# Mutating a minibinder against a Castellaniella DUF192 protein

The target was a DUF192 domain-containing protein from Castellaniella: MRLYCARSFAARLLGLRLWPDWGVRPRGLLLPECRAVHTLGLAQSVDLVFLDAAGRIVAARRQAGPGGYVFCRRARAVVELPAGYCARPDWRAQVEAAGRARKIVV

The starting design was a 94-residue minibinder: QFADVSREEAEEIARDFARRVRDAIESSDDDVDEVPFSRRYPEILFEVLGASSIALDPDGVLVLFDRSGNVVFQYAEDGDRPPRPGDGVFVVHQ

Backbone model:
């Protein structure tokens, strides 16, 4: 899975909806400088991973559904992933490795 | 559709939402937590106030943006100043 970094207003506005095929070709989105995500107007669930300043996972919310404001005070970044990604056996290691890797900025 | 909701009423709904989030964050432990929204909030905020995205930081500052990134509404309970860029969360799932 490819992890992108949301620096533009459009990418932070749209989340995973930036890519119309995100359900077919899974992508992840890193939201730097972020401790909270709202799911207002969300049509389907996403998985959320909360990272500290060192890029370590401090929390995750699986299947975050529409109509909520989801937060973690310890977080300094959030990774938005397709629903079900955090059920995979190696998901933590893959998210942290992707967070360290060079990312396409959007 | 939501023509019956005045702009002033929509603005008070937005302020109430920001207050609820702040109260929940202040009462929360250190784990992930969630504050649910009324099902009407997306329709009111997007249609009446002209918002296309919402920034609501954990300190309870609310900023609504249109599609071009212009501020169409903002609220801060304890302060006169809106959040600076990078202070809050600008994620909307539509």
């Amino acid at each position: 899975m490819r992890l992108y970094c949301a620096r533009s207003f459009a990418a932070r506005l749209l989340g995973l909806r930036l890519w119309p095929d995100w359900g077919v070709r899974p992508r992840g989105l890193l939201l730097p400088e972020c401790r909270a995500v709202h799911t207002l107007g969300l049509a389907q669930s996403v998985d959320l991973v909360f990272l500290d300043a060192a890029g370590r996972i401090v929390a995750a919310r699986r299947q975050a559904g529409p109509g909520g404001y989801v937060f973690c005070r310890r977080a300094r970044a959030v990774v938005e992933l397709p629903a079900g990604y955090c059920a995979r056996p190696d998901w933590r290691a893959q998210v942290e490795a992707a967070g360290r890797a060079r990312k396409i900025v959007v | 559709q939501f023509a019956d909701v005045s702009r002033e009423e929509a603005e008070e709904i937005a302020r109430d939402f920001a207050r609820r989030v702040r109260d929940a964050i202040e009462s929360s432990d250190d784990d992930v937590d969630e504050v649910p929204f009324s099902r009407r909030y997306p329709e009111i905020l997007f249609e009446v106030l002209g918002a296309s995205s919402i920034a609501l930081d954990p300190d309870g500052v609310l900023v609504l943006f249109d599609r071009s990134g212009n501020v169409v509404f903002q609220y801060a309970e304890d302060g006169d100043r809106p959040p600076r860029p990078g202070d809050g969360v600008f994620v909307v799932h539509q």

The site on the target included a strand running through Tyr69 and Phe71, a stretch around His38 and Leu40, and a helical patch bearing Phe9 and Leu13, with several arginines nearby. All structures and effects described here are a model's predictions, plausible but unverified by experiment.

## The binder's strands and first helix

The first candidate put methionine in place of Ser52 and glutamine in place of Ile54, both in the binder's second strand. Ser52 had grazed target Leu13, while Ile54 rested against target His38. The prediction placed the pair far below the running best, then the starting design. No reliable bound arrangement emerged. Burying a polar amide at position 54 may have been costly, but the mutations were not separated.

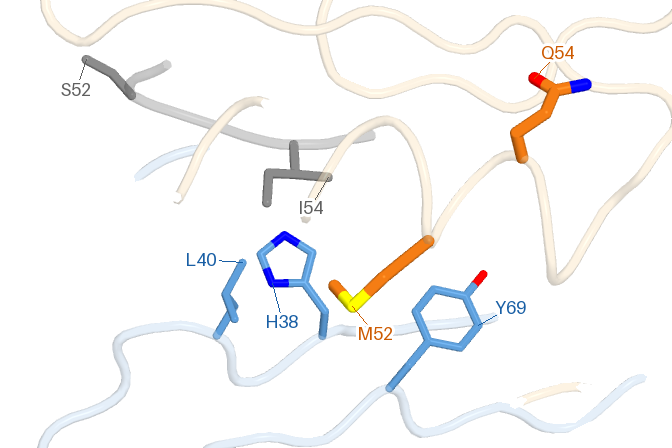
Glutamine in place of Ile54 and methionine in place of Ser52, overlaid on the earlier pose, with old side chains gray, new ones orange, and target His38, Leu40 and Tyr69 blue. In every panel, a dashed line is a polar contact in that particular model; the discussion ignores those that don't recur across predictions.

Next came asparagine in place of Val35, whose first-strand backbone paired with target Tyr69, and isoleucine in place of Phe65, which met target Phe9 from the third strand. Bearing both, the binder was predicted to bind much less strongly, and it could not be placed with confidence. Asparagine is a poor strand former and might have disturbed the pairing.

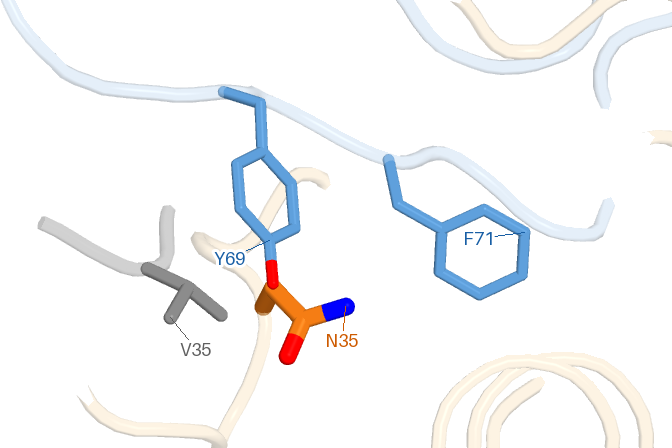
Asparagine in place of Val35, beside target Tyr69 and Phe71.

Lysine in place of Leu56 changed a second-strand residue that lay against target Tyr69 and made a backbone hydrogen bond to it. Think of this as a predicted downgrade. The model settled on no clear complex, perhaps because a charged amine suited that aromatic surface less well than leucine.

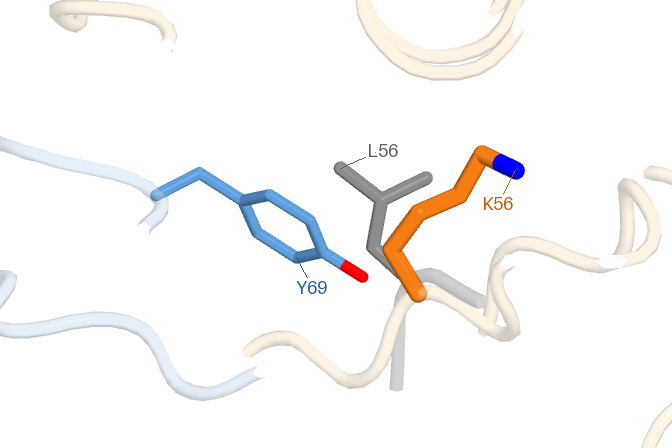
Lysine in place of Leu56, beside target Tyr69.

Alanine in place of Val21, in the first helix, came with threonine in place of Asp57, in the second strand. Val21 had leaned on target Tyr69, which Asp57 only brushed. As for predicted binding, it was looser. The bound position was uncertain, though alanine plausibly left the tyrosine less covered.

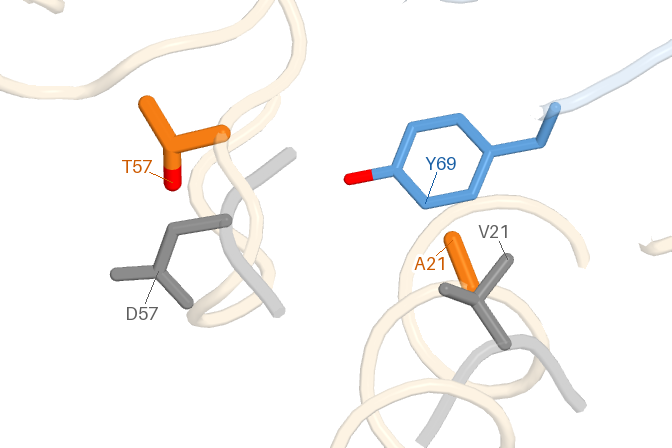
Alanine in place of Val21 and threonine in place of Asp57, around target Tyr69.

Still on the starting design, the next candidate had methionine in place of Ile25 and valine in place of Ile54. From the first helix, Ile25 had touched target Phe71 and made a backbone hydrogen bond to target Arg73; Ile54 had touched target His38. As a result of these mutations, predicted affinity rose sharply, and both were carried forward.

Val54 kept its contact and added a backbone hydrogen bond to target His38. Met25 lay against target Phe71 and Arg73 without the old hydrogen bond, and binder Asp30 lost its salt bridge to that arginine. The smaller valine may have let the strand sit closer, although neither mutation was tested alone.

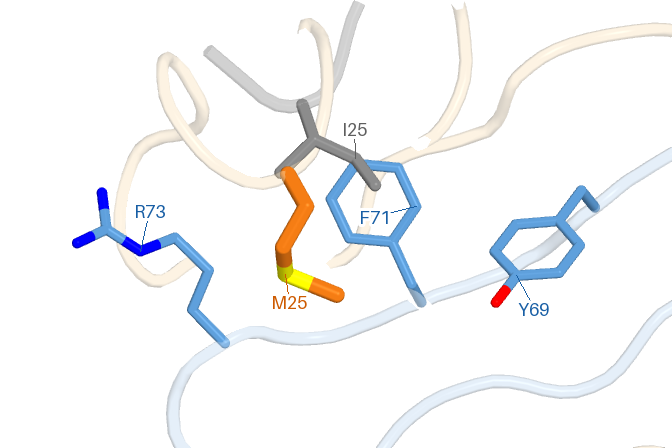
Methionine in place of Ile25, with target Tyr69, Phe71 and Arg73.

## Around the target's helical patch

Valine in place of Pro36, in the first strand, was paired with histidine in place of Ser52. Pro36 had skimmed target Gly67 and Gly68, and Ser52 had skimmed target Arg17. Modelled binding after these mutations deteriorated. His52 gained hydrogen bonds and packing with target Arg17, but contacts elsewhere slipped, including binder Phe37 against target His38. Those losses may have outweighed the local gain.

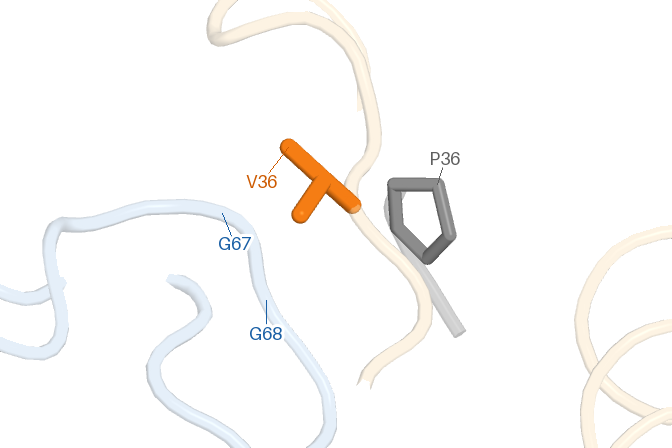
Valine in place of Pro36, near target Gly67 and Gly68.

Leucine in place of Ala55 and arginine in place of Phe65 both concerned target Phe9 and Leu13, which Ala55 had touched lightly from the second strand and Phe65 more fully. The model ranked this candidate below the running best. Neither new residue kept a steady contact, and arginine was probably a poor match for so oily a patch.

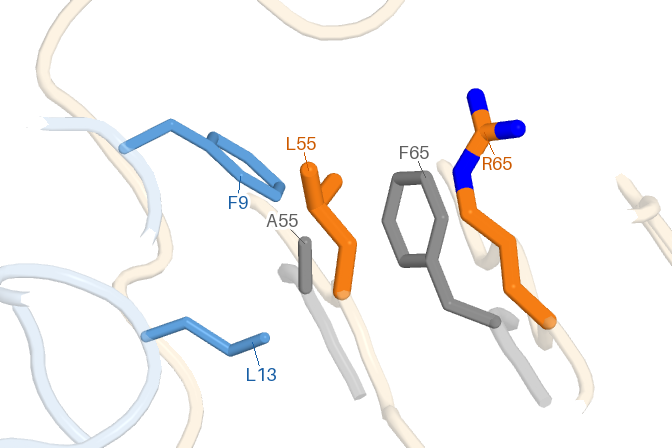
Arginine in place of Phe65 and leucine in place of Ala55, with target Phe9 and Leu13.

Isoleucine in place of Phe65 then appeared alone, removing the ring that spanned target Phe9 and Leu13. With this mutation, the binder was expected to bind less strongly. Ile65 reached only Phe9, and a new salt bridge from binder Asp59 to target Arg35 did not compensate. Apparently this position needed reach as well as hydrophobicity.

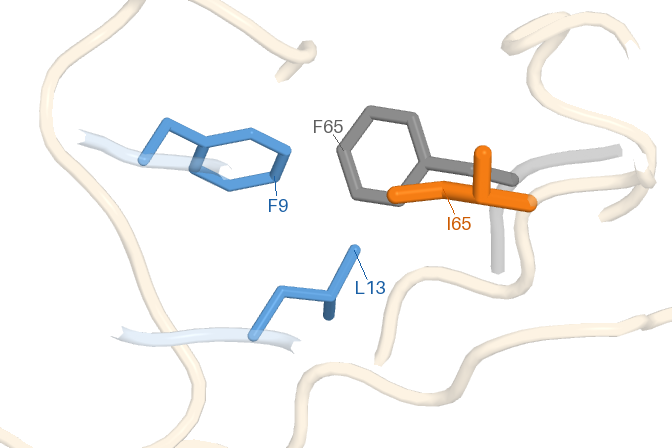
Isoleucine in place of Phe65, facing target Phe9 and Leu13.

In the binder's final loop, arginine went in place of Phe90 and leucine in place of His93. Both originals had made only glancing contacts, Phe90 around target Arg12 and His38, and His93 around target Arg17 and Leu40. Consider this pair neutral for predicted binding; it was not kept. Arg90 just grazed target Arg12 and Leu93 had no lasting contact, suggesting that little depended on these side chains.

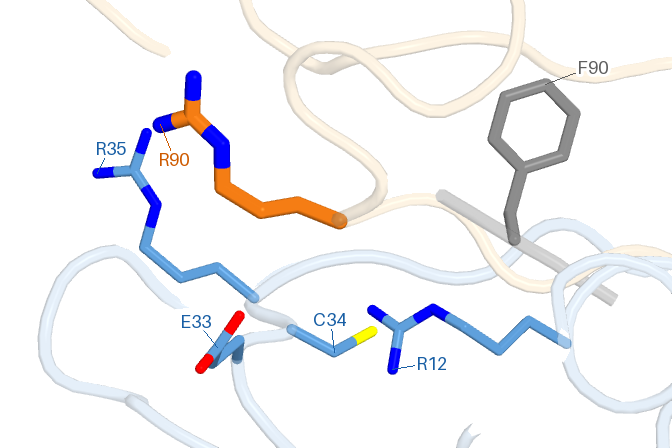
Arginine in place of Phe90, with the old binder overlaid on the new pose near target Arg12, Glu33, Cys34 and Arg35.

## The strand pairing and the surface around target Leu40

Valine in place of Asp33 altered a first-strand residue that touched target Phe71 and paired with its backbone. On the question of binding, the prediction was tighter, and this became the running best. The backbone pairing survived, though packing against Phe71 lessened, and binder Asp31 gained a backbone hydrogen bond with target Arg73 and a salt bridge with target Arg74. Valine favors extended strands, so it likely steadied this edge.

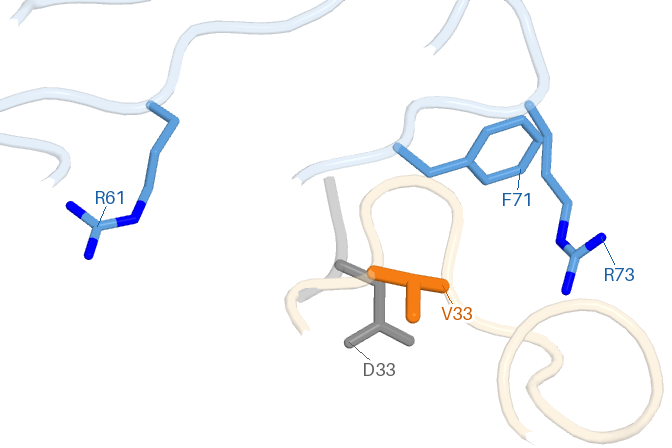
Valine in place of Asp33, with target Arg61, Phe71 and Arg73.

Tyrosine in place of Val54 arrived with tyrosine in place of Gly88. Val54 had nestled against target His38 and Leu40, while Gly88, in the final loop, hardly met target Cys34 and Ala36. With these mutations, computed affinity fell steeply. No dependable complex formed in the model. Crowding at position 54 was a reasonable suspect, as was the loss of glycine's flexibility.

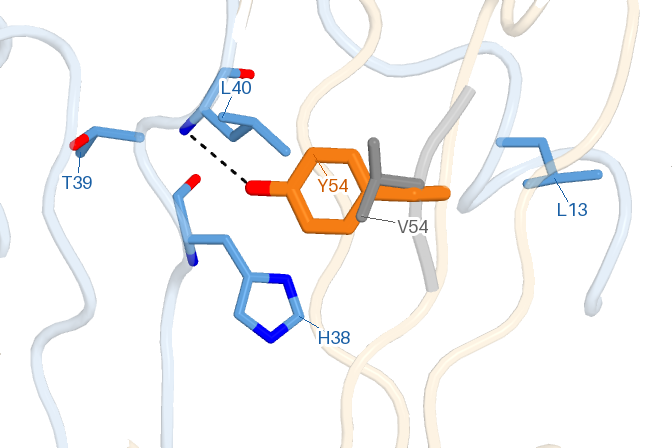
Tyrosine in place of Val54, among target Leu13, His38, Thr39 and Leu40.

Isoleucine in place of Met25 restored the starting residue, alongside valine in place of Pro42 in the second helix. Met25 had contacted target Phe71 and, in this design, made a backbone hydrogen bond to target Arg73; Pro42 had rested on target Leu40. Predicted binding improved, and both mutations were kept. The new residues made the same contacts as the old, so these offered little explanation. Binder Asp31 added a hydrogen bond to the backbone of target Arg74, and binder Phe37 reached target Gly68, hinting at a subtle reseating.

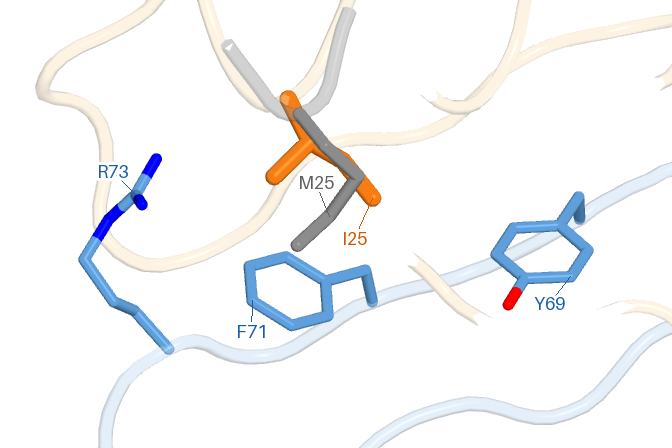
Isoleucine in place of Met25, with target Tyr69, Phe71 and Arg73.

Serine in place of Val54 put a small polar group where valine had packed against target His38 and Leu40. The calculation placed it far below the running best. Ser54 hydrogen-bonded to His38 but lost both packing contacts. As a lone mutation, it was good evidence that nonpolar bulk mattered here.

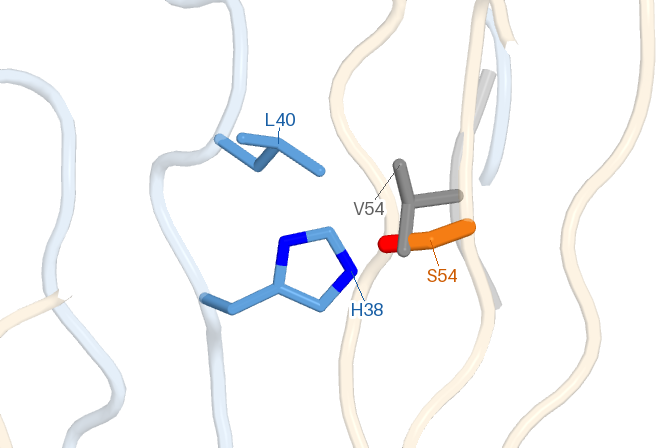
Serine in place of Val54, beside target His38 and Leu40.

Methionine in place of Leu56, a partner of target Tyr69, came with alanine in place of Asp87, a loop residue that brushed target Glu33 and Arg35. Carrying both, the binder had roughly unchanged predicted strength, and neither was kept. Met56 preserved the tyrosine contacts and also reached target Leu40, while Ala87 made no stable contact. Unlike lysine, methionine seemed an adequate hydrophobic stand-in.

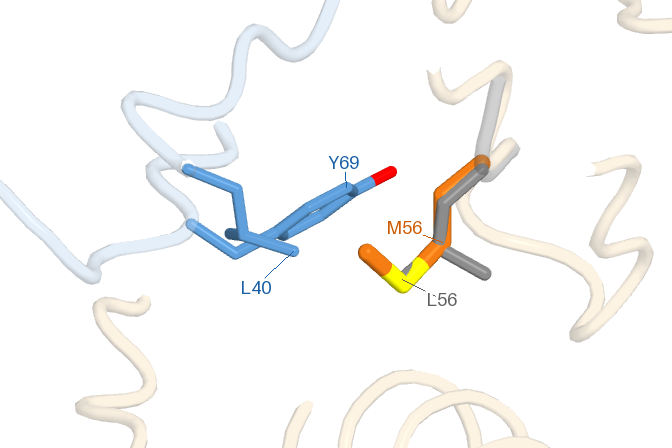
Methionine in place of Leu56, with target Leu40 and Tyr69.

## The binder's first strand and flanking loops

Tryptophan in place of Ser28 and serine in place of Phe37 changed the loops on either side of the strand. Ser28 had made a backbone hydrogen bond to target Arg73, and Phe37 had covered target Leu40, Gly67, Gly68 and Tyr69. Count this as a downgrade in modelled binding. Both positions kept their backbone hydrogen bonds, but the ring's packing vanished and binder Val54 lost target Leu40. That missing cover was the likelier cause, though tryptophan could have contributed.

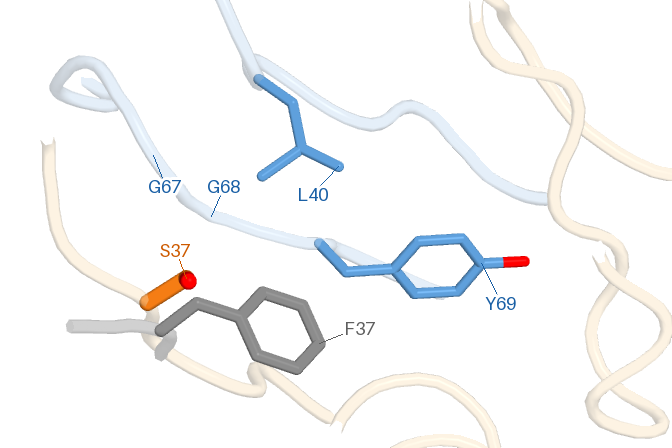
Serine in place of Phe37, near target Leu40, Gly67, Gly68 and Tyr69.

Phenylalanine in place of Val33 was combined with aspartate in place of Ser52. In the running best, Val33 paired with and touched target Phe71, and Ser52 hydrogen-bonded to target Arg17. As for the expected hold on the target, it was looser. Phe33 kept valine's contacts and Asp52 formed a salt bridge with Arg17, but binder Ser53 and Asp30 lost hydrogen bonds to target Arg17 and Arg73, respectively. The new bridge may not have repaid those losses.

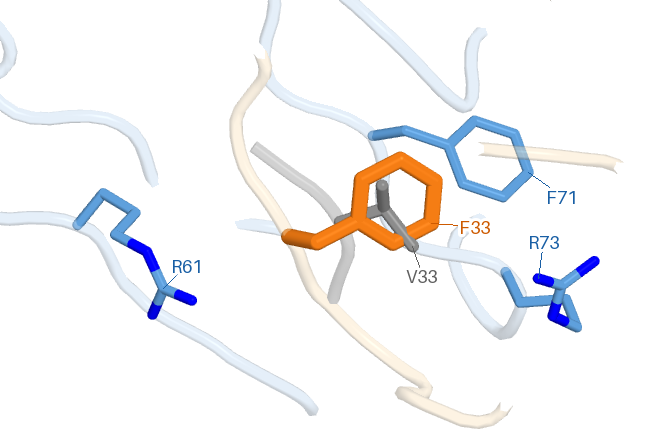
Phenylalanine in place of Val33, with target Arg61, Phe71 and Arg73.

Isoleucine in place of Pro36 changed a residue in faint contact with target Gly67 and Gly68. After this mutation, predicted affinity held about level, and the running best stayed. Ile36 touched the glycines just as faintly, while binder Phe37 lost its packing on them. This tolerance hinted that histidine at position 52, more than valine here, had burdened the earlier pair.

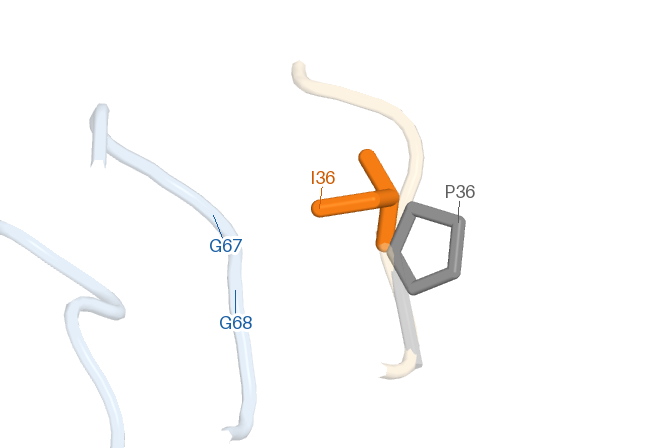
Isoleucine in place of Pro36, near target Gly67 and Gly68.

## The whole interface

The best design had valine in place of each of Asp33, Pro42 and Ile54. It was predicted to bind far better than the start, with a confidently modelled interface.

Its sequence was: QFADVSREEAEEIARDFARRVRDAIESSDDDVVEVPFSRRYVEILFEVLGASSVALDPDGVLVLFDRSGNVVFQYAEDGDRPPRPGDGVFVVHQ

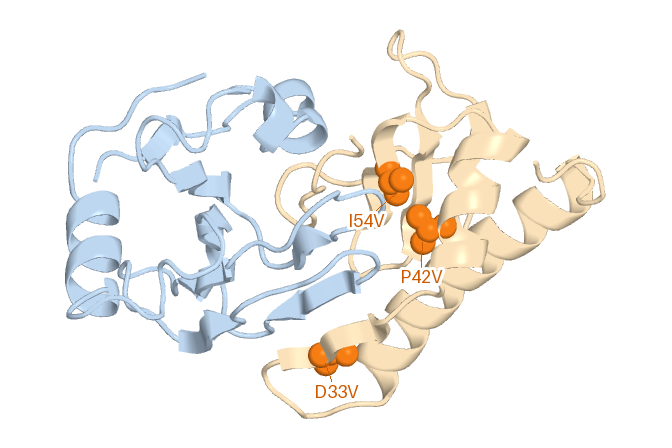
The final complex, with the target pale blue, the binder pale orange, and side chains that differ from the start as orange spheres.

The predictions favored a binder strand paired with target Phe71 and Tyr69, with valines at binder positions 33 and 35. Binder Asp31 and Glu34 supplied salt bridges to target Arg74 and Arg61. Around that strand, the preferred binder side chains were hydrophobic: compact valine at 54 against target His38 and Leu40, leucine or methionine at 56 and valine at 21 against target Tyr69, and phenylalanines at 37 and 65 to span wider surfaces. Binder Ile25 and Val42 were favored as a pair.

The predictions argued against polar or charged replacements at those packing positions, a shorter side chain at 65, and probably a bulky one at 54. They also gave no reason to pursue extra bonds to target Arg17 at the expense of existing contacts.